Designing a minibinder against ferrous iron transport protein A

An exposed patch of hydrophobic side chains bordered by lysines and arginines poses a double problem: a binder has to cover the greasy surface while accommodating charges that prefer water. Ferrous iron transport protein A from Eubacteriales presented such a site to an 88-residue minibinder. All structures and binding outcomes described here were computed, and none was measured.

The target sequence: MNKIMLNDLELGKSCYIRKIFLEENIKRRLQELGFIDGSLVKCVLKSPLNEPVAYFVKGTMIALREDVTKNILVERV

The starting binder: MKKLKILNDYFWAKAAKLEDGRYAILVDFKDNVPVSDQLRIMEKLSKRFGVEFTDDMKPGAYIVMVENKEKAEEFLDLLEEEVEKLFQ

Predicted starting complex, target first:
């Protein structure tokens, strides 16, 4: 149960990116922001409606919604 | 006045401390605030604080990083003031 989708990562927890199941344009954008295999990502803030969620990656923050995060395979730290 | 979380009819915003001591602020505007007003307000406040914001993937969500808690509290106070002006 160490592998989950990113939208299931709990507030304050970290994970390693494993694979992105999204179309090429979105995938490339995420990879440019640091969502590449082995990258460490932390769930920092969640909206009351559980999206958007702010993630810390490679020294910066990105907000993502569930239609993206449900398609990113990660491994819990 | 000194708050790190706001929820009202126009937006939700919350600040959280990062491991390096900076504060990240997530701002999520509701659909009743036009995107042009969202951008104008976020640009005005970011300029005042000498920072940049991201408006990732989807309109209505923005992230700003500020250097400390006091700046995060001030940002949120001013954000609330600017949004209230839209509807007076």
């Amino acid at each position: 149960m160490n592998k989950i989708m990113l939208n299931d990562l709990e507030l304050g927890k970290s994970c390693y990116i494993r694979k992105i199941f999204l179309e090429e344009n979105i995938k490339r954008r995420l990879q440019e922001l640091g969502f590449i295999d082995g990258s460490l990502v932390k769930c920092v803030l969640k909206s009351p409606l559980n999206e958007p969620v702010a993630y810390f990656v490679k020294g910066t923050m990105i907000a993502l919604r569930e239609d993206v995060t449900k398609n990113i395979l990660v491994e819990r730290v | 006045m000194k708050k790190l979380k706001i929820l009202n009819d126009y937006f939700w915003a919350k600040a959280a401390k990062l491991e390096d001591g900076r504060y990240a602020i997530l701002v999520d505007f509701k659909d009743n605030v036009p995107v042009s007003d969202q951008l104008r307000i976020m640009e005005k406040l970011s300029k005042r604080f000498g920072v940049e914001f991201t408006d990732d993937m989807k309109p209505g969500a923005y992230i700003v990083m500020v250097e400390n808690k006091e700046k995060a509290e001030e940002f949120l106070d001013l954000l609330e003031e600017e949004v209230e002006k839209l509807f007076q």

The binder laid three strands across target residues including L45, P52, F56 and M61, while its loops reached the target's R29, K42 and R65. Each trial made one or more substitutions in the parent sequence, meaning the best binder up to that point.

The first trial changed D to V at position 28, where the binder's aspartate had rested against target P52 and formed a salt bridge with target R65. I'd call this a winner for predicted binding, and it became the parent sequence. Valine kept the proline contact and gave up the salt bridge, while binder L26 lost touch with target P52. A nonpolar neighbor for the proline ring was probably worth more than the charge pair.

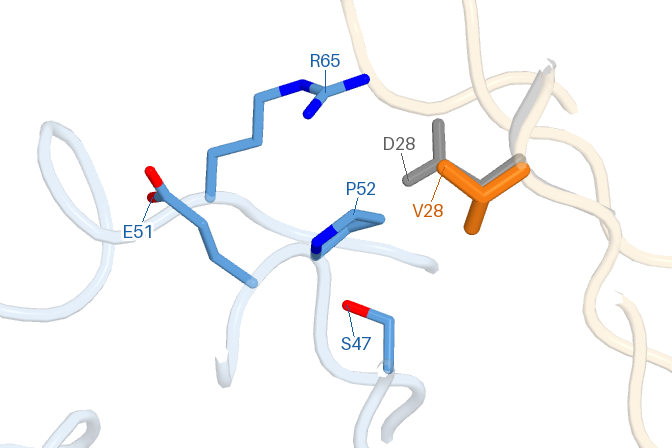
D to V at position 28 near target P52 and R65, with the old side chain gray, the new one orange and target residues blue. Throughout, dashed lines are the polar contacts of just the one model drawn; the text follows the consensus of the predictions, so the two can differ.

The second trial combined L to V at position 26 with A to S at position 61. These strand residues had touched target L45 and P52, respectively. A note on this pair: predicted binding went down sharply, and both were discarded. No reliable bound arrangement emerged. Shortening the leucine or placing a hydroxyl beside the proline could have been responsible, but their effects could not be separated.

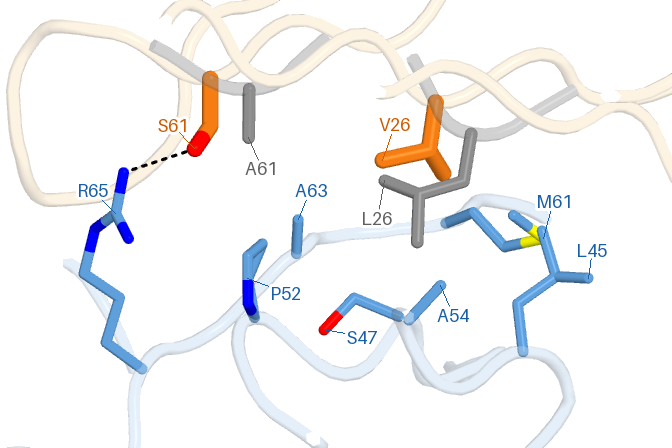
L to V at position 26 and A to S at position 61, with target L45, P52 and A54.

The third trial changed L to E at position 26 alone, again replacing the side chain against target L45. This variant was predicted to lose much of its affinity and was dropped. It could not be placed on the target with any certainty, plausibly because burying a carboxylate among hydrocarbons strips away its water without offering a compensating partner.

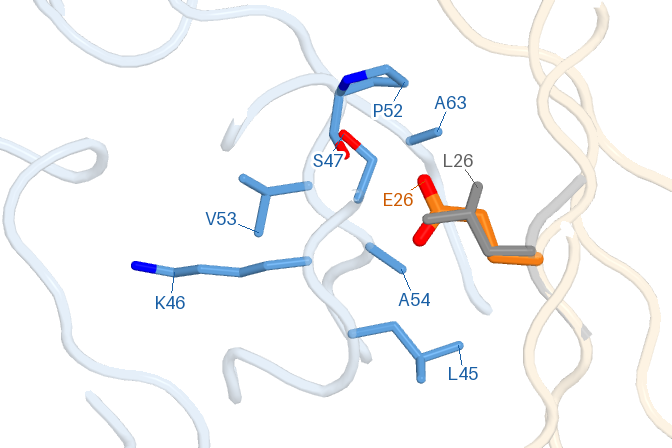
L to E at position 26, with target L45, P52 and A54.

The fourth trial changed K to M at position 14, a strand residue that also lay against target L45. Modelled target engagement was reduced relative to the parent sequence, so lysine stayed. Methionine touched the same leucine, leaving the loss unexplained by the contacts.

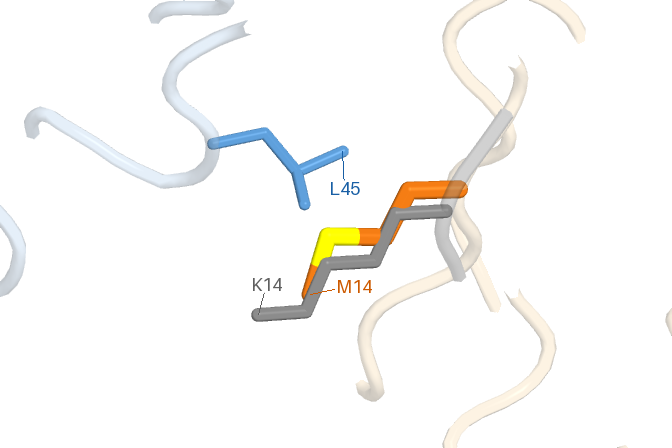
K to M at position 14, beside target L45.

The fifth trial changed M to F at position 65, where the binder's methionine had lain along target T60 and M61. I'd call this a loser for predicted binding, and it was not kept. Phenylalanine held both contacts, but binder L18 lost target V44 and binder I63 lost target A54. The rigid ring may have shifted the sheet where a flexible methionine could adapt.

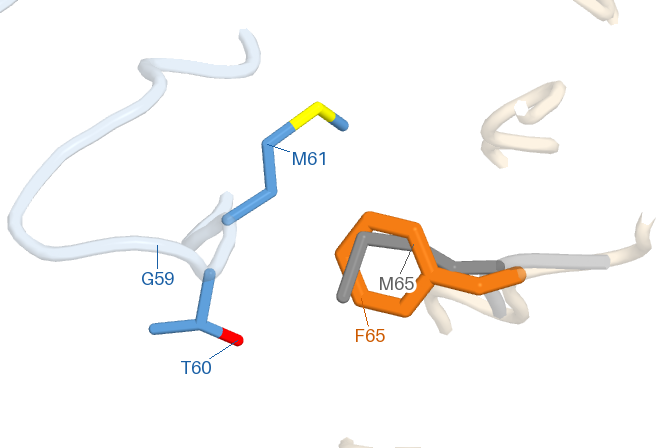
M to F at position 65, with target G59, T60 and M61.

The sixth trial changed I to T at position 63, a strand position touching target A54, M61, I62 and A63. A note on this substitution: computed binding went up, and threonine joined the parent sequence. It still touched target M61 and A63 and added a hydrogen bond to the backbone of that methionine, while binder L26 gained target A54. Threonine branches like isoleucine but is smaller and carries a hydroxyl, which probably paid its way by finding a backbone partner.

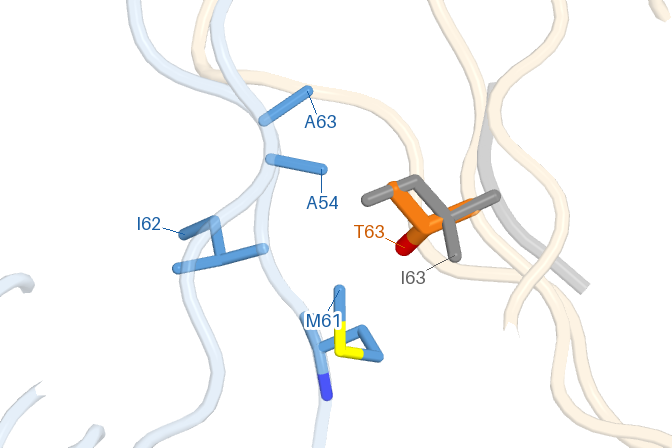
I to T at position 63, with target A54, M61, I62 and A63.

The seventh trial changed L to I at position 26, whose leucine now touched both target L45 and A54. The variant was expected to lose a great deal of affinity, and leucine was retained. No dependable complex was predicted. Because these residues are isomers, the result pointed to shape: isoleucine branches next to the backbone, leucine one carbon farther out.

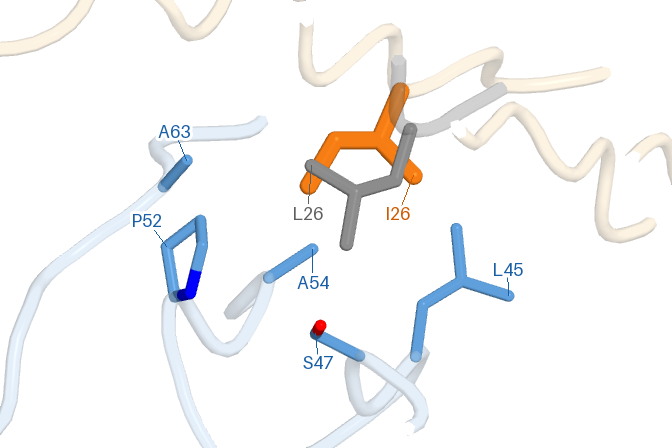
L to I at position 26, with target L45, P52 and A54.

The eighth trial made two loop substitutions, E to D at position 19 and D to A at position 56. Binder E19 had paired with target K42. Binder D56, initially paired with target R29, by now touched target A63 and formed a salt bridge with target R65. Predicted target engagement improved, and both were carried forward. The shorter D19 kept its salt bridge, while binder A56 stayed against target A63 and hydrogen-bonded through its backbone to target R65. That bond may have seated the loop better, although neither substitution was tested alone.

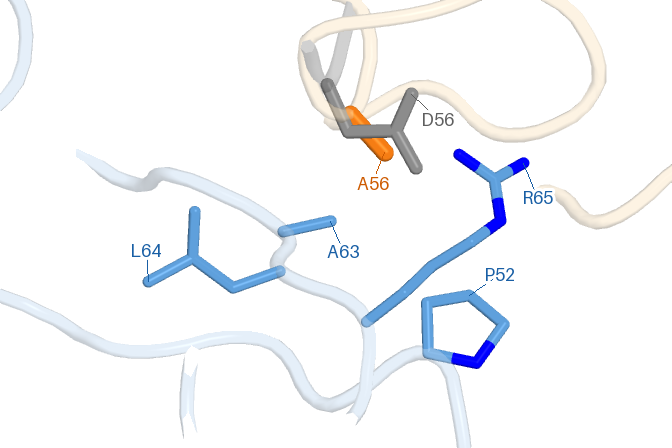
D to A at position 56, with target A63, L64 and R65.

The ninth trial changed P to L at position 59 and A to E at position 61. The proline's backbone had hydrogen-bonded to target R65, and the alanine had touched target P52. I'd call the pair a heavy loser for predicted binding, and it was set aside. Glutamate touched both target residues and formed a salt bridge with the arginine, but leucine made no lasting contact. Binder A56 traded its contacts for a backbone hydrogen bond to target R29, and binder L26 lost target A54. The new charge pair apparently could not compensate for a rearranged loop.

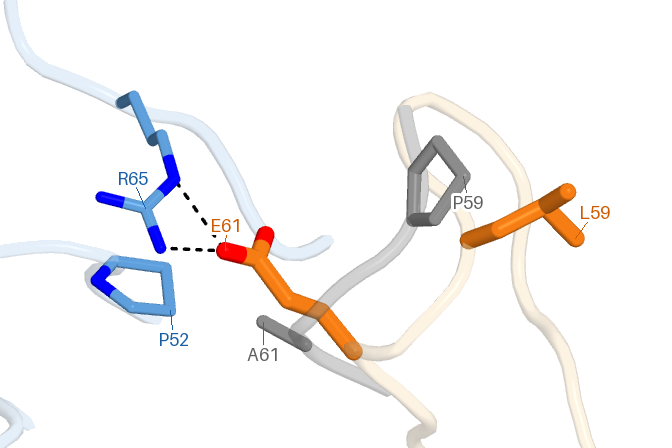
P to L at position 59 and A to E at position 61, with target P52 and R65.

The tenth trial changed V to A at position 28, trimming the side chain against target P52. A note on this substitution: predicted binding went down, so valine remained. Alanine still reached the proline, as binder L26 now did, and binder M65 gained target F56, but binder A56 lost its hydrogen bond to target R65. Valine seemed to supply nonpolar bulk that neither alanine nor aspartate offered.

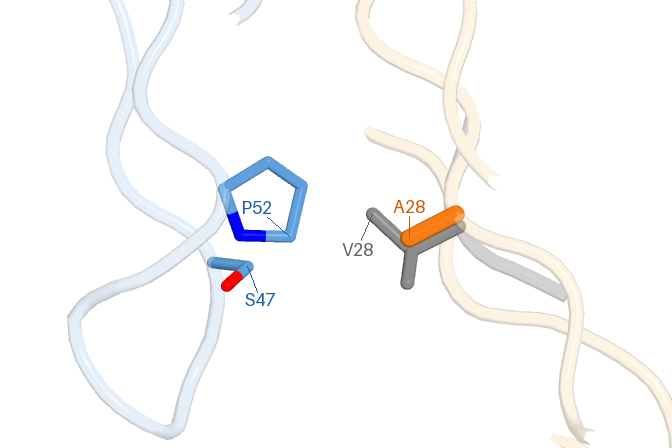
V to A at position 28, with target S47 and P52.

The eleventh trial changed A to P at position 16 and R to E at position 22. The alanine had sat against target L45, while the arginine only grazed target F56 and G59. The variant was predicted to lose considerable affinity and was rejected. Proline kept the leucine contact, and glutamate found no stable partner. Binder M65 gained target F56, but binder W12 and L26 lost target K46 and A54, respectively. Proline lacks the backbone NH used in strand pairing and may have distorted the sheet, though the charge reversal could also have contributed.

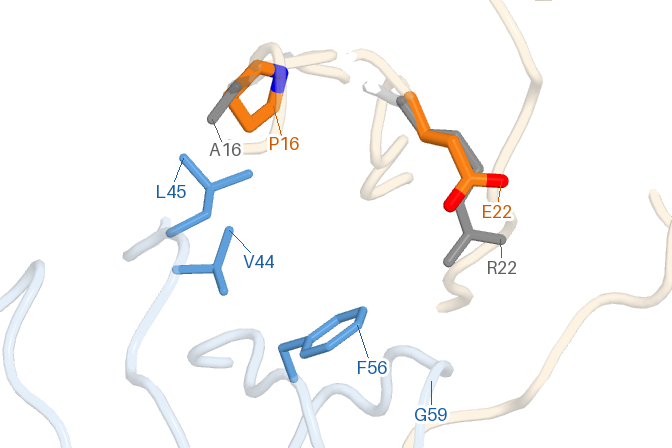
A to P at position 16 and R to E at position 22, with target L45, F56 and G59.

The twelfth trial changed A to Q at position 61, next to target P52, and M to N at position 65, next to target T60 and M61. Modelled target engagement was greatly reduced, and the parent sequence stood. Glutamine still met the proline, but asparagine merely brushed target G59, T60 and M61. Binder A56 left target A63 and R65 for I62, binder M57 gained target L33, and binder L26 lost target A54. Losing methionine's nonpolar reach or crowding position 61 could each have hurt.

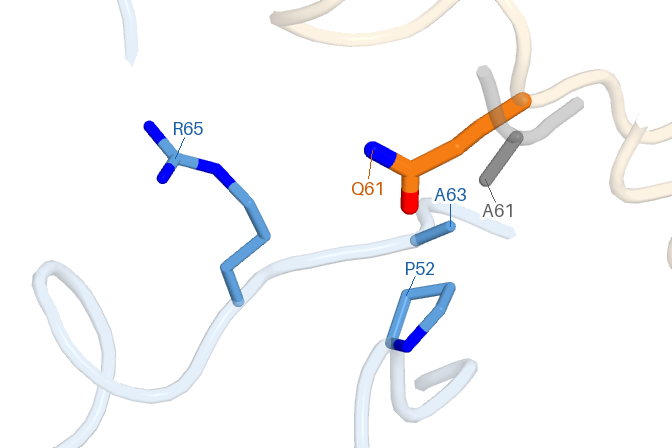
A to Q at position 61, with target P52, A63 and R65.

The thirteenth trial changed L to W at position 26, replacing the leucine against target L45 and A54. I'd call this a loser by a wide margin in predicted binding, and it was discarded. No trustworthy binding geometry emerged. The indole was probably too large for a space that had also disfavored smaller, charged and differently branched side chains.

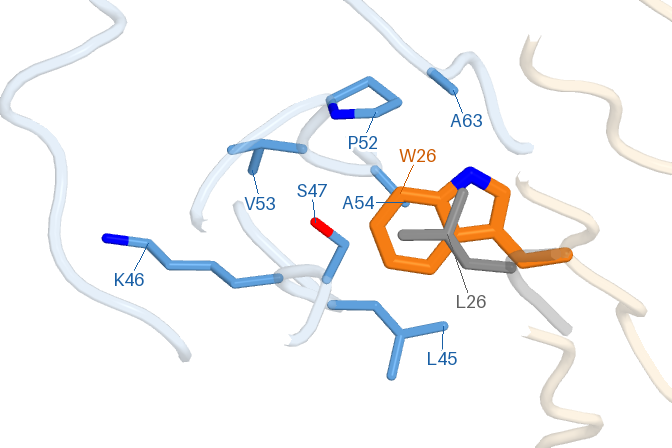
L to W at position 26, with target L45, P52 and A54.

The fourteenth trial paired A to P at position 16, beside target L45, with L to I at position 18, where leucine had spanned target V44 and F56. A note on this pair: computed binding fell steeply, and neither was kept. Proline retained its contact, but isoleucine reached only target F56. Binder W12 shifted from target K46 to L45, and binder L26 and M65 lost target A54 and T60, respectively, although binder R22 and T63 gained contacts. Strand distortion by proline was again plausible, but unproven without a single substitution.

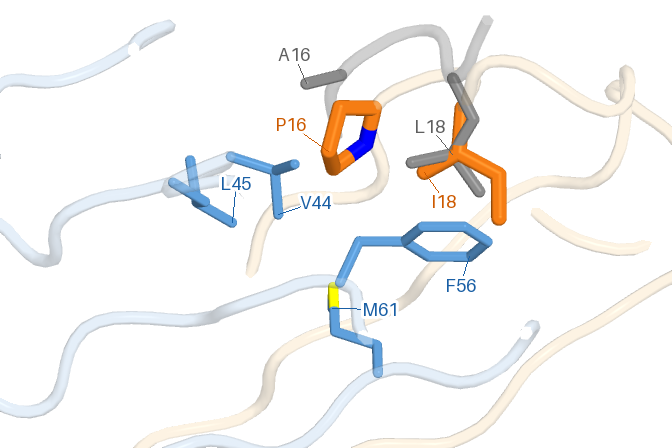
A to P at position 16 and L to I at position 18, with target V44, L45 and F56.

The fifteenth trial changed A to G at position 24 and T to L at position 54. The strand alanine had touched target M61, and the loop threonine had skimmed target M61 and I62. This variant was predicted to gain affinity and became the parent sequence. Leucine settled against target I62, while glycine only grazed target L45 and M61. Binder D20 gained target F56, binder T63 gained target I62, and binder R22 hydrogen-bonded to the backbone of target G59, though binder A61 left target P52. Added loop bulk and a trimmed strand may together have allowed closer seating.

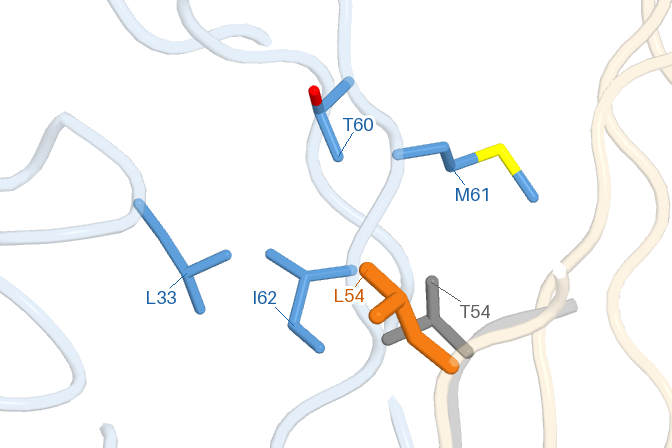
T to L at position 54, with target L33, M61 and I62.

The sixteenth trial changed T to F at position 63. Threonine had touched target M61, I62 and A63 and hydrogen-bonded to the methionine's backbone. Predicted target engagement fell far below that of the parent sequence, which stayed unchanged. The variant had no convincing placement, probably because phenylalanine both removed the hydroxyl and crowded the target's strand.

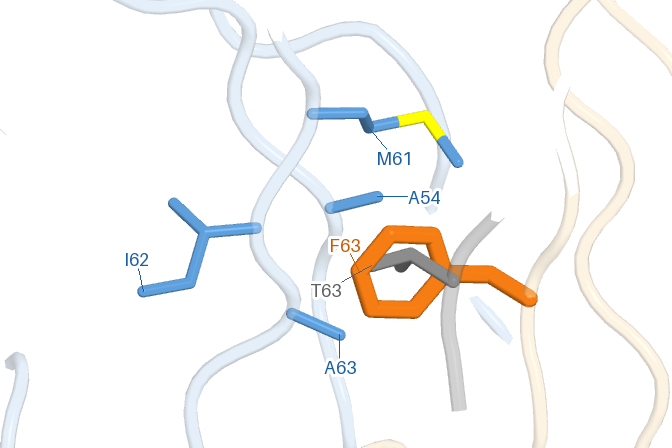
T to F at position 63, with target M61, I62 and A63.

The seventeenth trial changed F to Y at position 53, a loop residue without persistent target contact. I'd call this neutral for predicted binding, and phenylalanine stayed. Tyrosine did not engage the target either, so its hydroxyl presumably had little to contribute.

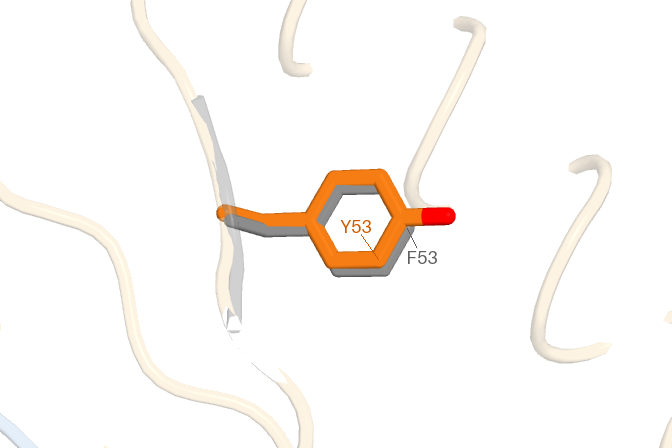
F to Y at position 53, with no target residue near enough to be drawn.

The eighteenth trial changed K to Y at position 14, against target L45, and L to W at position 18, against target V44 and F56. A note on this pair: predicted binding dropped sharply, and both were rejected. The rings kept those contacts, tryptophan also reached target K42, and binder M65 gained target F56. However, binder D19 lost its salt bridge to target K42, and binder W12 and D20 lost target K46 and F56, respectively. Either ring may have displaced useful neighbors.

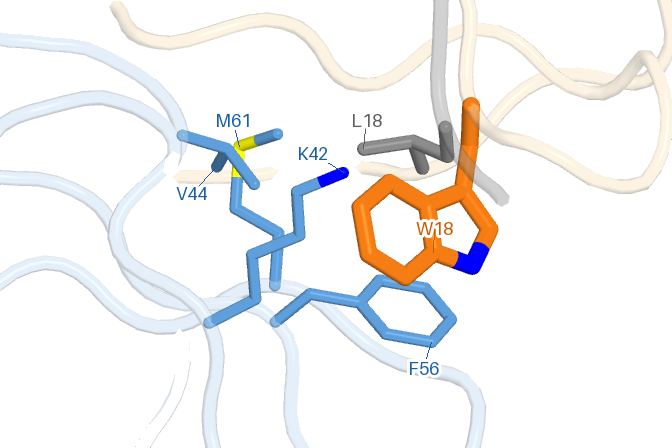
L to W at position 18, with target K42, V44 and F56.

The best design overall came from the fifteenth trial and was predicted to bind far better than the start, with a confidently modelled interface. It carried E to D at position 19, A to G at position 24, D to V at position 28, T to L at position 54, D to A at position 56 and I to T at position 63.

The final binder: MKKLKILNDYFWAKAAKLDDGRYGILVVFKDNVPVSDQLRIMEKLSKRFGVEFLDAMKPGAYTVMVENKEKAEEFLDLLEEEVEKLFQ

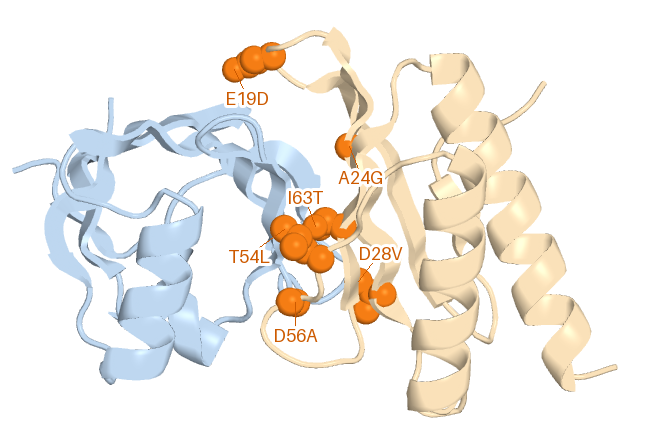
The final complex, with the target pale blue, the binder pale orange and side chains that differ from the start shown as orange spheres.

The predictions favored nonpolar side chains of closely matched shape over the target's hydrophobic patch. Binder position 26 called for leucine against target L45 and A54, and position 28 for valine against target P52. Position 63 did best with threonine bonding to the backbone of target M61, and position 65 with flexible methionine beside it. Binder W12, K14, A16 and L18 covered the target stretch from V44 to P48, with lysine preferred over methionine at position 14.

Around the edge, the favored design held an acid at position 19 near target K42, leucine at position 54 against target I62, and backbone hydrogen bonds from binder A56 and P59 to target R65. Those preferences, like glycine at position 24, rested on paired substitutions. So did the cautions against proline at position 16, replacing leucine at position 18 and enlarging position 61. The predictions argued most directly against charge or altered branching at position 26 and aromatic bulk at positions 26, 63 and 65.